Q: The target is a Vibrio 2Fe-2S ferredoxin-type domain-containing protein.

Target sequence: MTVELVVNNKTNMVTKGESISDKAHSIEGAEFSCLKGKCGRCLVEVINGELGHLSNSELEFLKLMGLATDGKYRLLCQGIAKSNAVVRKF

Starting minibinder: SRRLRKILREINNVVRRAKSERELISILITTVSVFVHDMRNGKMSKRTLVRIIRHIIREAEKNGYPKAARHFKRILENVEAMN

In silico complex, binder last:
Amino acid sequence: MTVELVVNNKTNMVTKGESISDKAHSIEGAEFSCLKGKCGRCLVEVINGELGHLSNSELEFLKLMGLATDGKYRLLCQGIAKSNAVVRKF
Amino acid sequence: SRRLRKILREINNVVRRAKSERELISILITTVSVFVHDMRNGKMSKRTLVRIIRHIIREAEKNGYPKAARHFKRILENVEAMN
């Protein structure tokens, strides 16, 4: 079963429940580097939907950068594809 | 150093070319986050990172971007408090 992850208007199909880091090589519209929630290359704003629980490294990053930790901003590599979501590059 | 001068020149270009304060904040947050990662991996000193962030703040103030300046002052405080 797949869900739709839209990144900067680029549609990506991912398996429901899949870690986005596992598909980072194929995700169009996003940049990835560390895949550990530390470098910020994959920082996005969540427009619609949700990407699951925020990891501890992601929370530390967001706090350091002065960004909200309520799910409005995510490090995409730390997300889980639970349902359709729309994000855009921060 | 040559690396630092290049970085500061690129920041000046970003500030000059930004189409909005929101865009400026977005680009510079991403830029600083990469340098924080570099610092944690030993590729950049904390002192150099602090100098870069102070430069961002100065350029934002000079070019009329008070929200950007305020945001990066907060980041600077957080970076200075690391370790």
């Amino acid at each position: 079963m797949t869900v739709e992850l839209v990144v900067n208007n680029k549609t990506n199909m991912v398996t429901k429940g899949e870690s986005i880091s596992d598909k980072a090589h194929s995700i169009e519209g996003a940049e990835f580097s560390c895949l550990k929630g530390k470098c910020g290359r994959c920082l996005v704003e969540v427009i619609n939907g949700e990407l699951g629980h925020l990891s501890n490294s992601e929370l530390e990053f967001l706090k350091l950068m002065g960004l909200a930790t309520d799910g409005k901003y995510r490090l995409l590599c730390q997300g889980i594809a639970k349902s359709n979501a729309v994000v855009r590059k921060f | 150093s040559r690396r630092l001068r290049k970085i500061l020149r690129e920041i000046n270009n970003v500030v000059r070319r930004a189409k909005s304060e929101r865009e400026l904040i977005s680009i510079l947050i991403t830029t600083v986050s990469v340098f924080v990662h570099d610092m944690r991996n030993g590729k950049m000193s904390k002192r150099t990172l602090v100098r870069i962030i102070r430069h961002i703040i100065r350029e934002a103030e000079k070019n009329g971007y008070p929200k950007a300046a305020r945001h990066f002052k907060r980041i600077l405080e957080n970076v200075e408090a690391m370790n």

A: All structures and outcomes here are computed rather than measured, with binding judged from predicted interfaces.

Q: The first variant swaps binder Val34 to Arg in helix 2 and Ile75 to Arg in helix 4. They rest on target Arg41 and Met65, respectively. What happens?

A: It ranks far worse than its parent, the starting design, and no reliable pose emerges. Positive charges beside an arginine and a greasy methionine are both plausible liabilities.

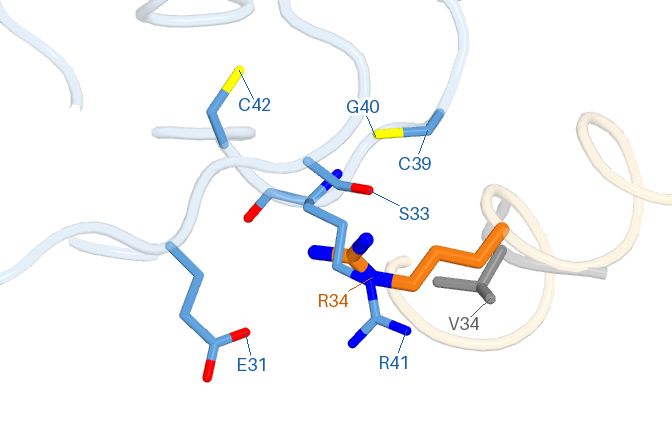
Val34 to Arg, overlaid on the parent's pose near target Cys39, Gly40 and Arg41, with the old side chain gray, the new orange and target residues blue. These views use one predicted model apiece and draw its polar contacts as dashes; the description keeps to bonds found in a majority of the models.

Q: What about Ser33 to Gly with Ile75 to Lys? Ser33, in helix 2, hydrogen-bonds to target Cys39's backbone and touches Phe61 and Met65; Ile75 also meets Met65.

A: Predicted affinity is far lower, again without a dependable pose. Charge against Met65 is a shared suspect, though neither variant isolates it.

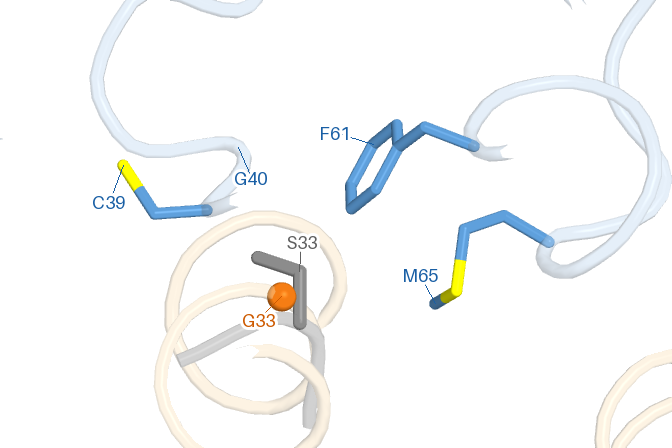
Ser33 to Gly beside target Cys39, Phe61 and Met65.

Q: Binder Arg22 and Arg40, in helix 2, form salt bridges with target Glu45 and Glu60. Suppose we swap Arg22 to Leu and Arg40 to Tyr?

A: The ranking hardly moves, and the parent stays. Leu22 finds no lasting partner and Tyr40 only grazes target Leu64, so both bridges seem dispensable.

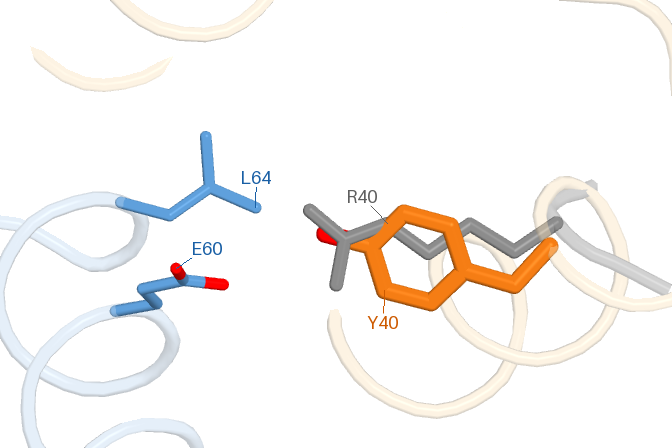
Arg40 to Tyr near target Glu60 and Leu64.

Q: And Arg40 to Lys with Asn78 to Leu? Arg40 pairs with target Glu60, while Asn78, in helix 4, touches target Leu64 and hydrogen-bonds to its backbone and Lys63's.

A: This is predicted to destabilize the complex greatly. Lys40 has no stable contact, and Leu78 keeps touching Leu64 but cannot make those hydrogen bonds. Their loss may matter, though the lysine could contribute too.

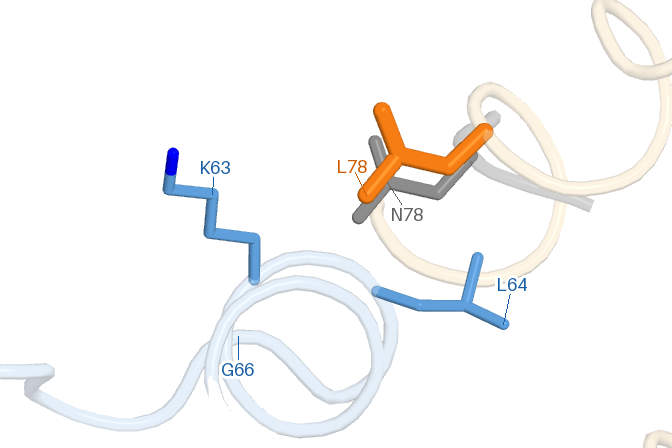
Asn78 to Leu beside target Lys63 and Leu64.

Q: In helix 2, Ile29 lies against target Leu67 and Phe90, and Val32 against Met65. How do Ile29 to Tyr and Val32 to Ile fare?

A: They underperform in silico. Ile32 keeps its contact, and Tyr29 adds target Leu43 and Met65, including a hydrogen bond to Met65's backbone. However, binder Ser26, Ser33 and His71 each lose an interaction, suggesting that the bulk displaces neighbors.

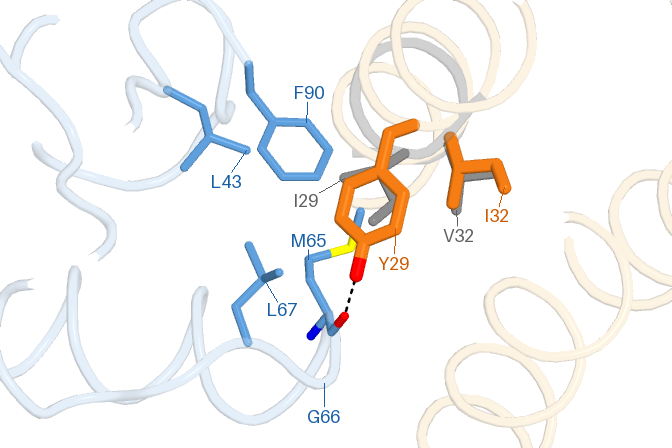
Ile29 to Tyr and Val32 to Ile near target Leu43, Met65, Leu67 and Phe90.

Q: In helix 4, Arg74 hydrogen-bonds to target Gly66's backbone and Ile75 touches Met65. What of Arg74 to Leu with Ile75 to Val?

A: Predicted affinity is about the same, so the parent remains. Leu74 lies against Gly66 and Val75 still reaches Met65. Nonpolar contact apparently suffices here.

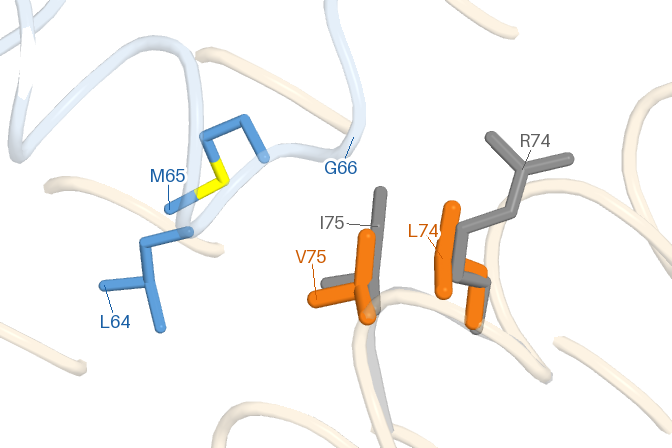
Arg74 to Leu and Ile75 to Val by target Met65 and Gly66.

Q: His71, also in helix 4, hydrogen-bonds to target Met65's backbone and leans on Gly66. What does His71 to Thr do?

A: It is predicted to diminish binding. Thr71 holds no consistent contact, and binder Val32 and Ser33 lose their packing on Met65. Threonine is probably too short to secure this edge.

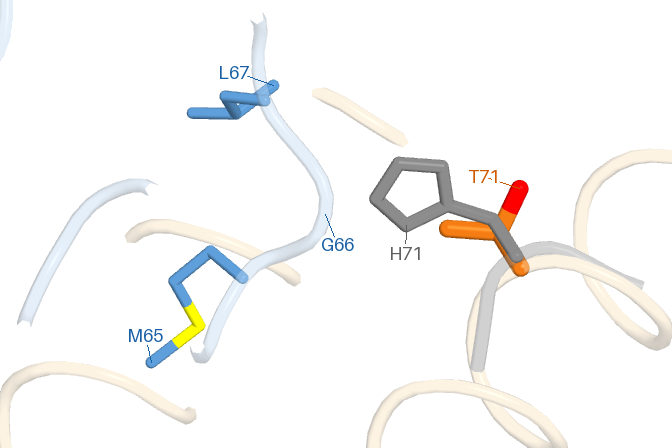
His71 to Thr near target Met65, Gly66 and Leu67.

Q: Next come Ser26 to Lys and Ile29 to Lys in helix 2. Ser26 touches target Phe90 and hydrogen-bonds to its backbone; Ile29 meets Leu67 and Phe90.

A: The variant ranks far worse, with no trustworthy pose. This hydrophobic patch likely offers little to repay stripping water from charged groups.

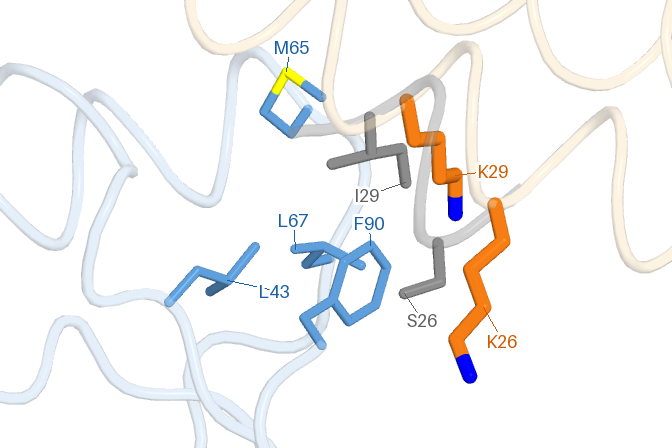
Ser26 to Lys and Ile29 to Lys by target Leu67 and Phe90.

Q: What about Ile75 to Val alone, at its contact with target Met65?

A: The ranking is essentially unchanged, and so is the parent. Val75 preserves the contact, so a slightly smaller hydrophobic residue seems adequate.

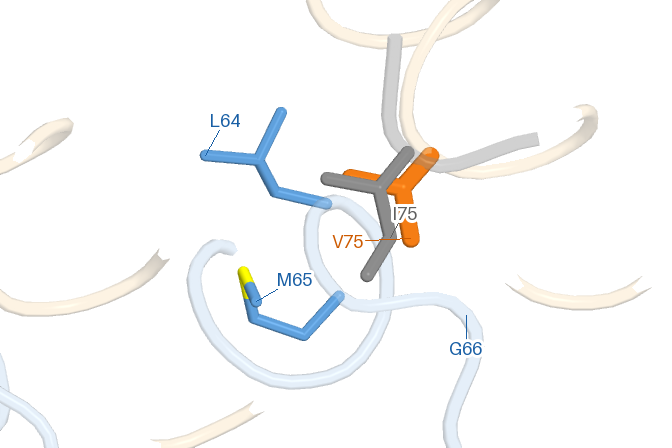
Ile75 to Val beside target Met65.

Q: Thr30, in helix 2, has no regular target partner. How does Thr30 to Ile do?

A: It outperforms in silico and becomes the parent. Ile30 brushes target Gly40 and Arg41, and binder Arg22 gains a hydrogen bond to Phe90's backbone. Replacing a hydroxyl with hydrocarbon may suit this sheltered spot, though such light contacts explain little.

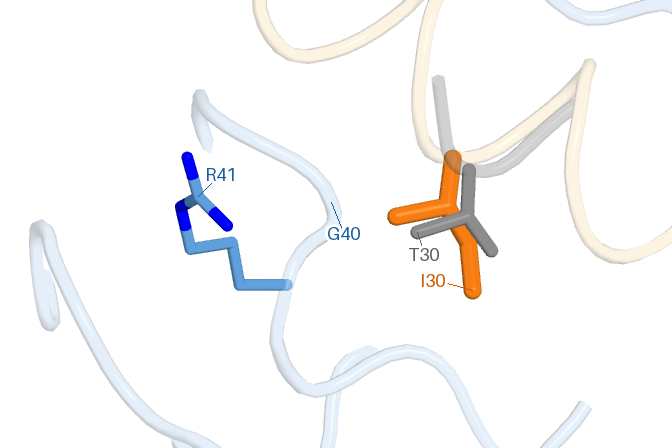
Thr30 to Ile near target Gly40 and Arg41.

Q: On that parent, what about Ser26 to Thr and Arg40 to Lys? Ser26 touches and hydrogen-bonds to target Phe90, and Arg40 pairs with Glu60.

A: Predicted affinity is much lower. Thr26 touches Phe90 without the hydrogen bond, and Lys40 loses the bridge. Both Lys40 variants fare badly, but each carries another swap, and the contacts leave so large a drop unexplained.

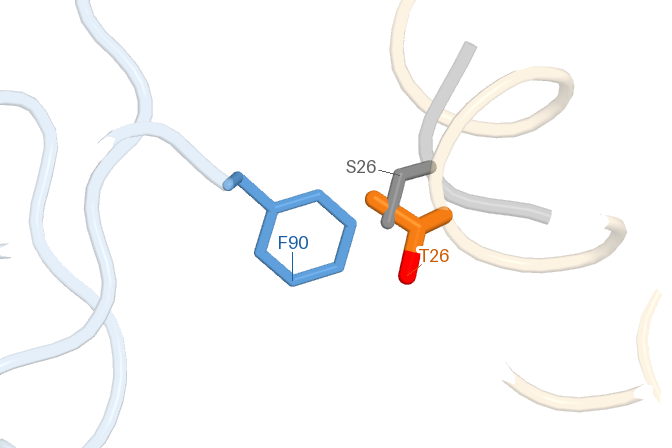
Ser26 to Thr beside target Phe90.

Q: Now take Ser33 to Gly and His37 to Tyr in helix 2. In this parent, Ser33 touches target Phe61 and Met65, and His37 touches Cys39.

A: The pair is predicted to stabilize the complex and is carried forward. Tyr37 spreads across target Cys34, Lys38 and Cys39, while Gly33 skims Cys39, Phe61 and Met65. Binder Val34 gains a backbone-to-backbone hydrogen bond with Cys39, and Ile30 reaches target Leu43. Glycine may let the helix settle closer while the larger ring covers the loop, but their shares cannot be separated.

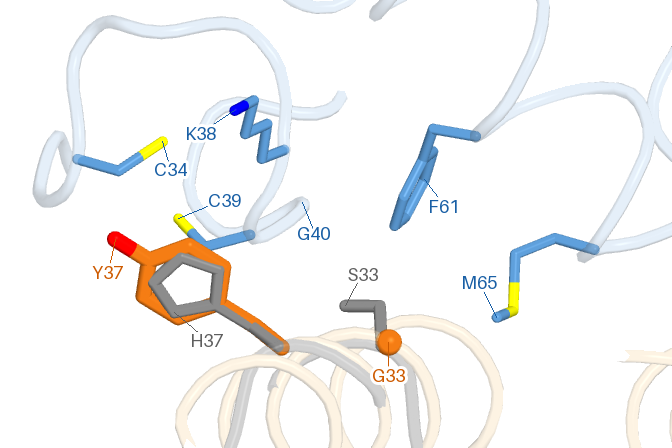
Ser33 to Gly and His37 to Tyr by target Cys34, Lys38, Cys39 and Phe61.

Q: What follows from Ser26 to Asn and Gly33 to Val? Ser26 holds target Phe90 as before, and Gly33 lightly meets Cys39, Phe61 and Met65.

A: This variant ranks worse. Asn26 touches Phe90 without hydrogen bonding, and Val33 presses on target Gly40, Phe61 and Met65. The binder loses Val34's backbone bond, Ile30's Leu43 contact and Arg22's salt bridge, as though valine props the helix away.

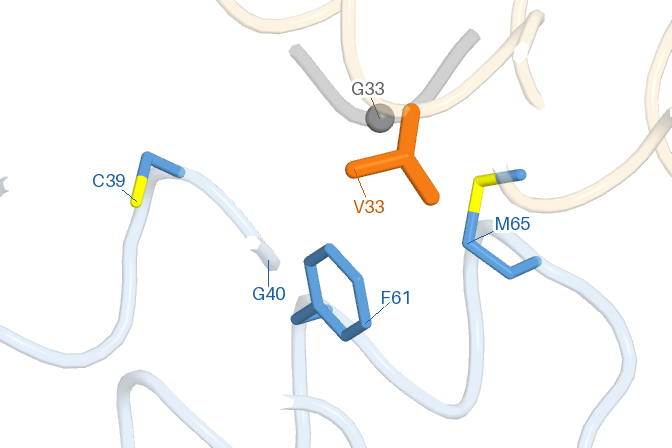
Gly33 to Val near target Gly40, Phe61 and Met65.

Q: And Arg40 to Met alone, at the salt bridge with target Glu60?

A: Predicted affinity is roughly level, and the parent stays. Met40 makes no persistent contact, and binder Ile30 slips off target Leu43. The bridge evidently adds little, so its loss alone cannot explain the Lys40 variants.

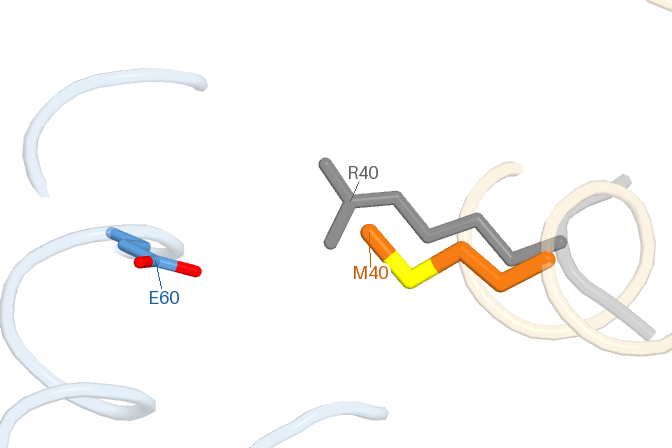
Arg40 to Met near target Glu60.

Q: Consider Gly33 to Glu and Val36 to Asn in helix 2. Gly33 skims target Cys39, Phe61 and Met65, and Val36 rests on Leu64.

A: They underperform badly in silico, leaving no credible pose. Both put polar groups against hydrophobic surface, and glutamate probably also crowds a tight space.

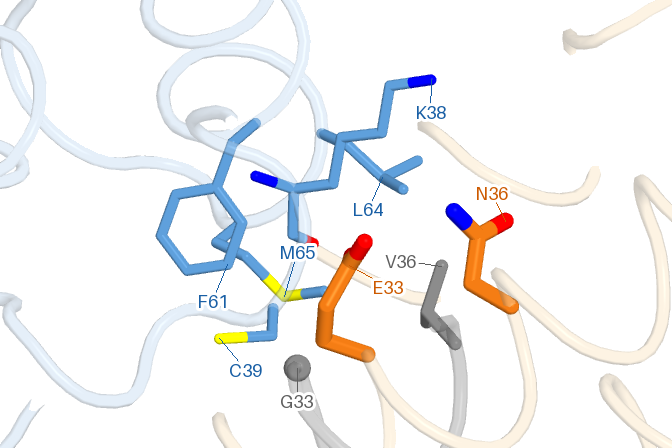
Gly33 to Glu and Val36 to Asn by target Phe61, Leu64 and Met65.

Q: How about Ser26 to Leu with Ile29 to Val? Ser26 touches and hydrogen-bonds to target Phe90; Ile29 now contacts Met65, Leu67 and Phe90.

A: These swaps are predicted to boost binding, giving a new parent. Leu26 nestles against target Leu67, Tyr73 and Phe90, Val29 meets Phe61 and Met65, and binder Glu23 and Ile27 gain contact with Phe90. Broader hydrophobic packing seems to outweigh the lost hydrogen bond, perhaps with valine making room for leucine.

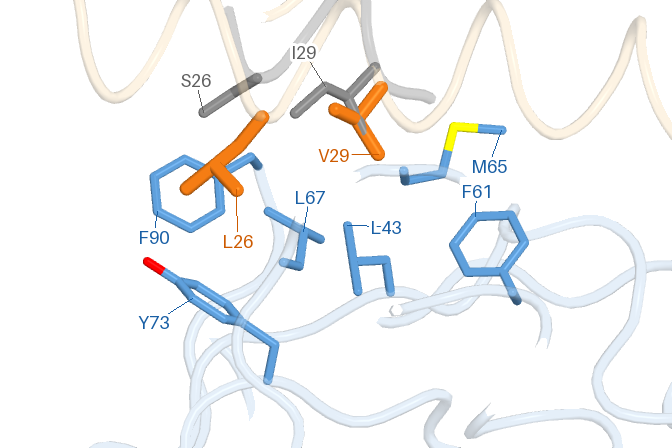
Ser26 to Leu and Ile29 to Val among target Phe61, Met65, Leu67, Tyr73 and Phe90.

Q: What about Gly33 to Ile and Tyr37 to Ile? Gly33 grazes target Lys38, Cys39, Phe61 and Met65, while Tyr37 covers Cys34, Lys38 and Cys39.

A: Predicted affinity is far lower. Ile33 pushes against target Gly40, Phe61 and Met65, and Ile37 retains only Cys39. Binder Leu26, Ile27 and Ile30 each lose a contact, despite gains elsewhere. Crowding at 33 and reduced coverage at 37 may both contribute.

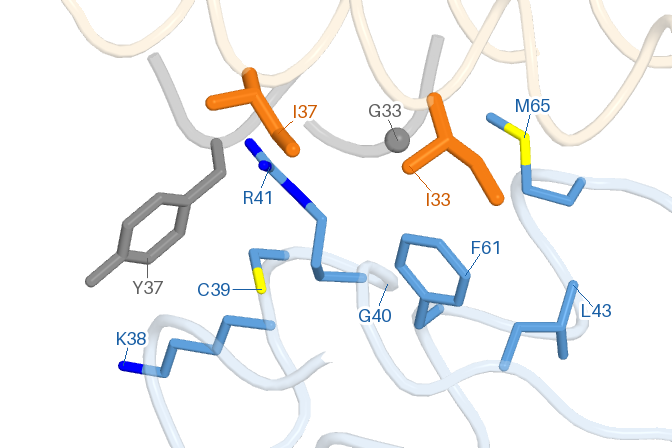
Gly33 to Ile and Tyr37 to Ile near target Lys38, Cys39, Gly40 and Phe61.

Q: Which design is best overall?

A: The one combining Ser26 to Leu, Ile29 to Val, Thr30 to Ile, Ser33 to Gly and His37 to Tyr. It ranks far better than the start, with a confidently predicted interface.

Final sequence: SRRLRKILREINNVVRRAKSERELILILVITVGVFVYDMRNGKMSKRTLVRIIRHIIREAEKNGYPKAARHFKRILENVEAMN

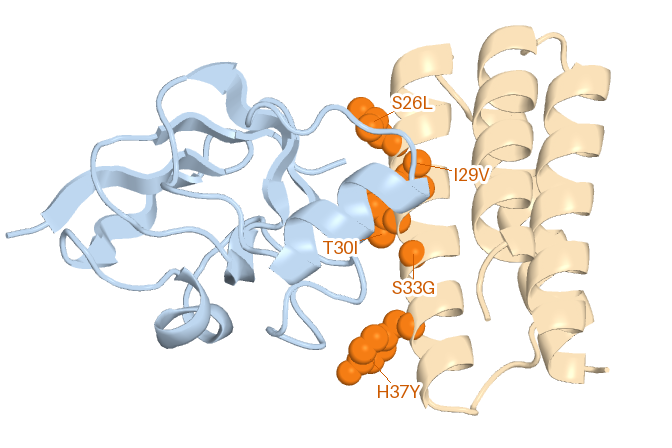
The final complex, with the target pale blue, the binder pale orange and side chains changed from the start as orange spheres.

Q: What does this target want from a binder?

A: The predictions favor hydrophobic side chains along binder helix 2: leucine at 26 against target Leu67, Tyr73 and Phe90, isoleucine at 30 against Leu43, and compact valines at 29, 32 and 36 over Phe61, Leu64 and Met65. At the target's cysteine-bearing loop, they favor glycine at binder 33 together with tyrosine at 37.

In helix 4, they support keeping His71 and probably Asn78 to hydrogen-bond with the target's backbone, plus isoleucine or valine at 75. The binder's arginines at 22, 40 and 74 appear replaceable.

Judging mostly from paired swaps, the predictions disfavor bulk at 29 or 33, charge at 26, 29, 33, 34 or 75, a polar residue at 36, and possibly lysine at 40.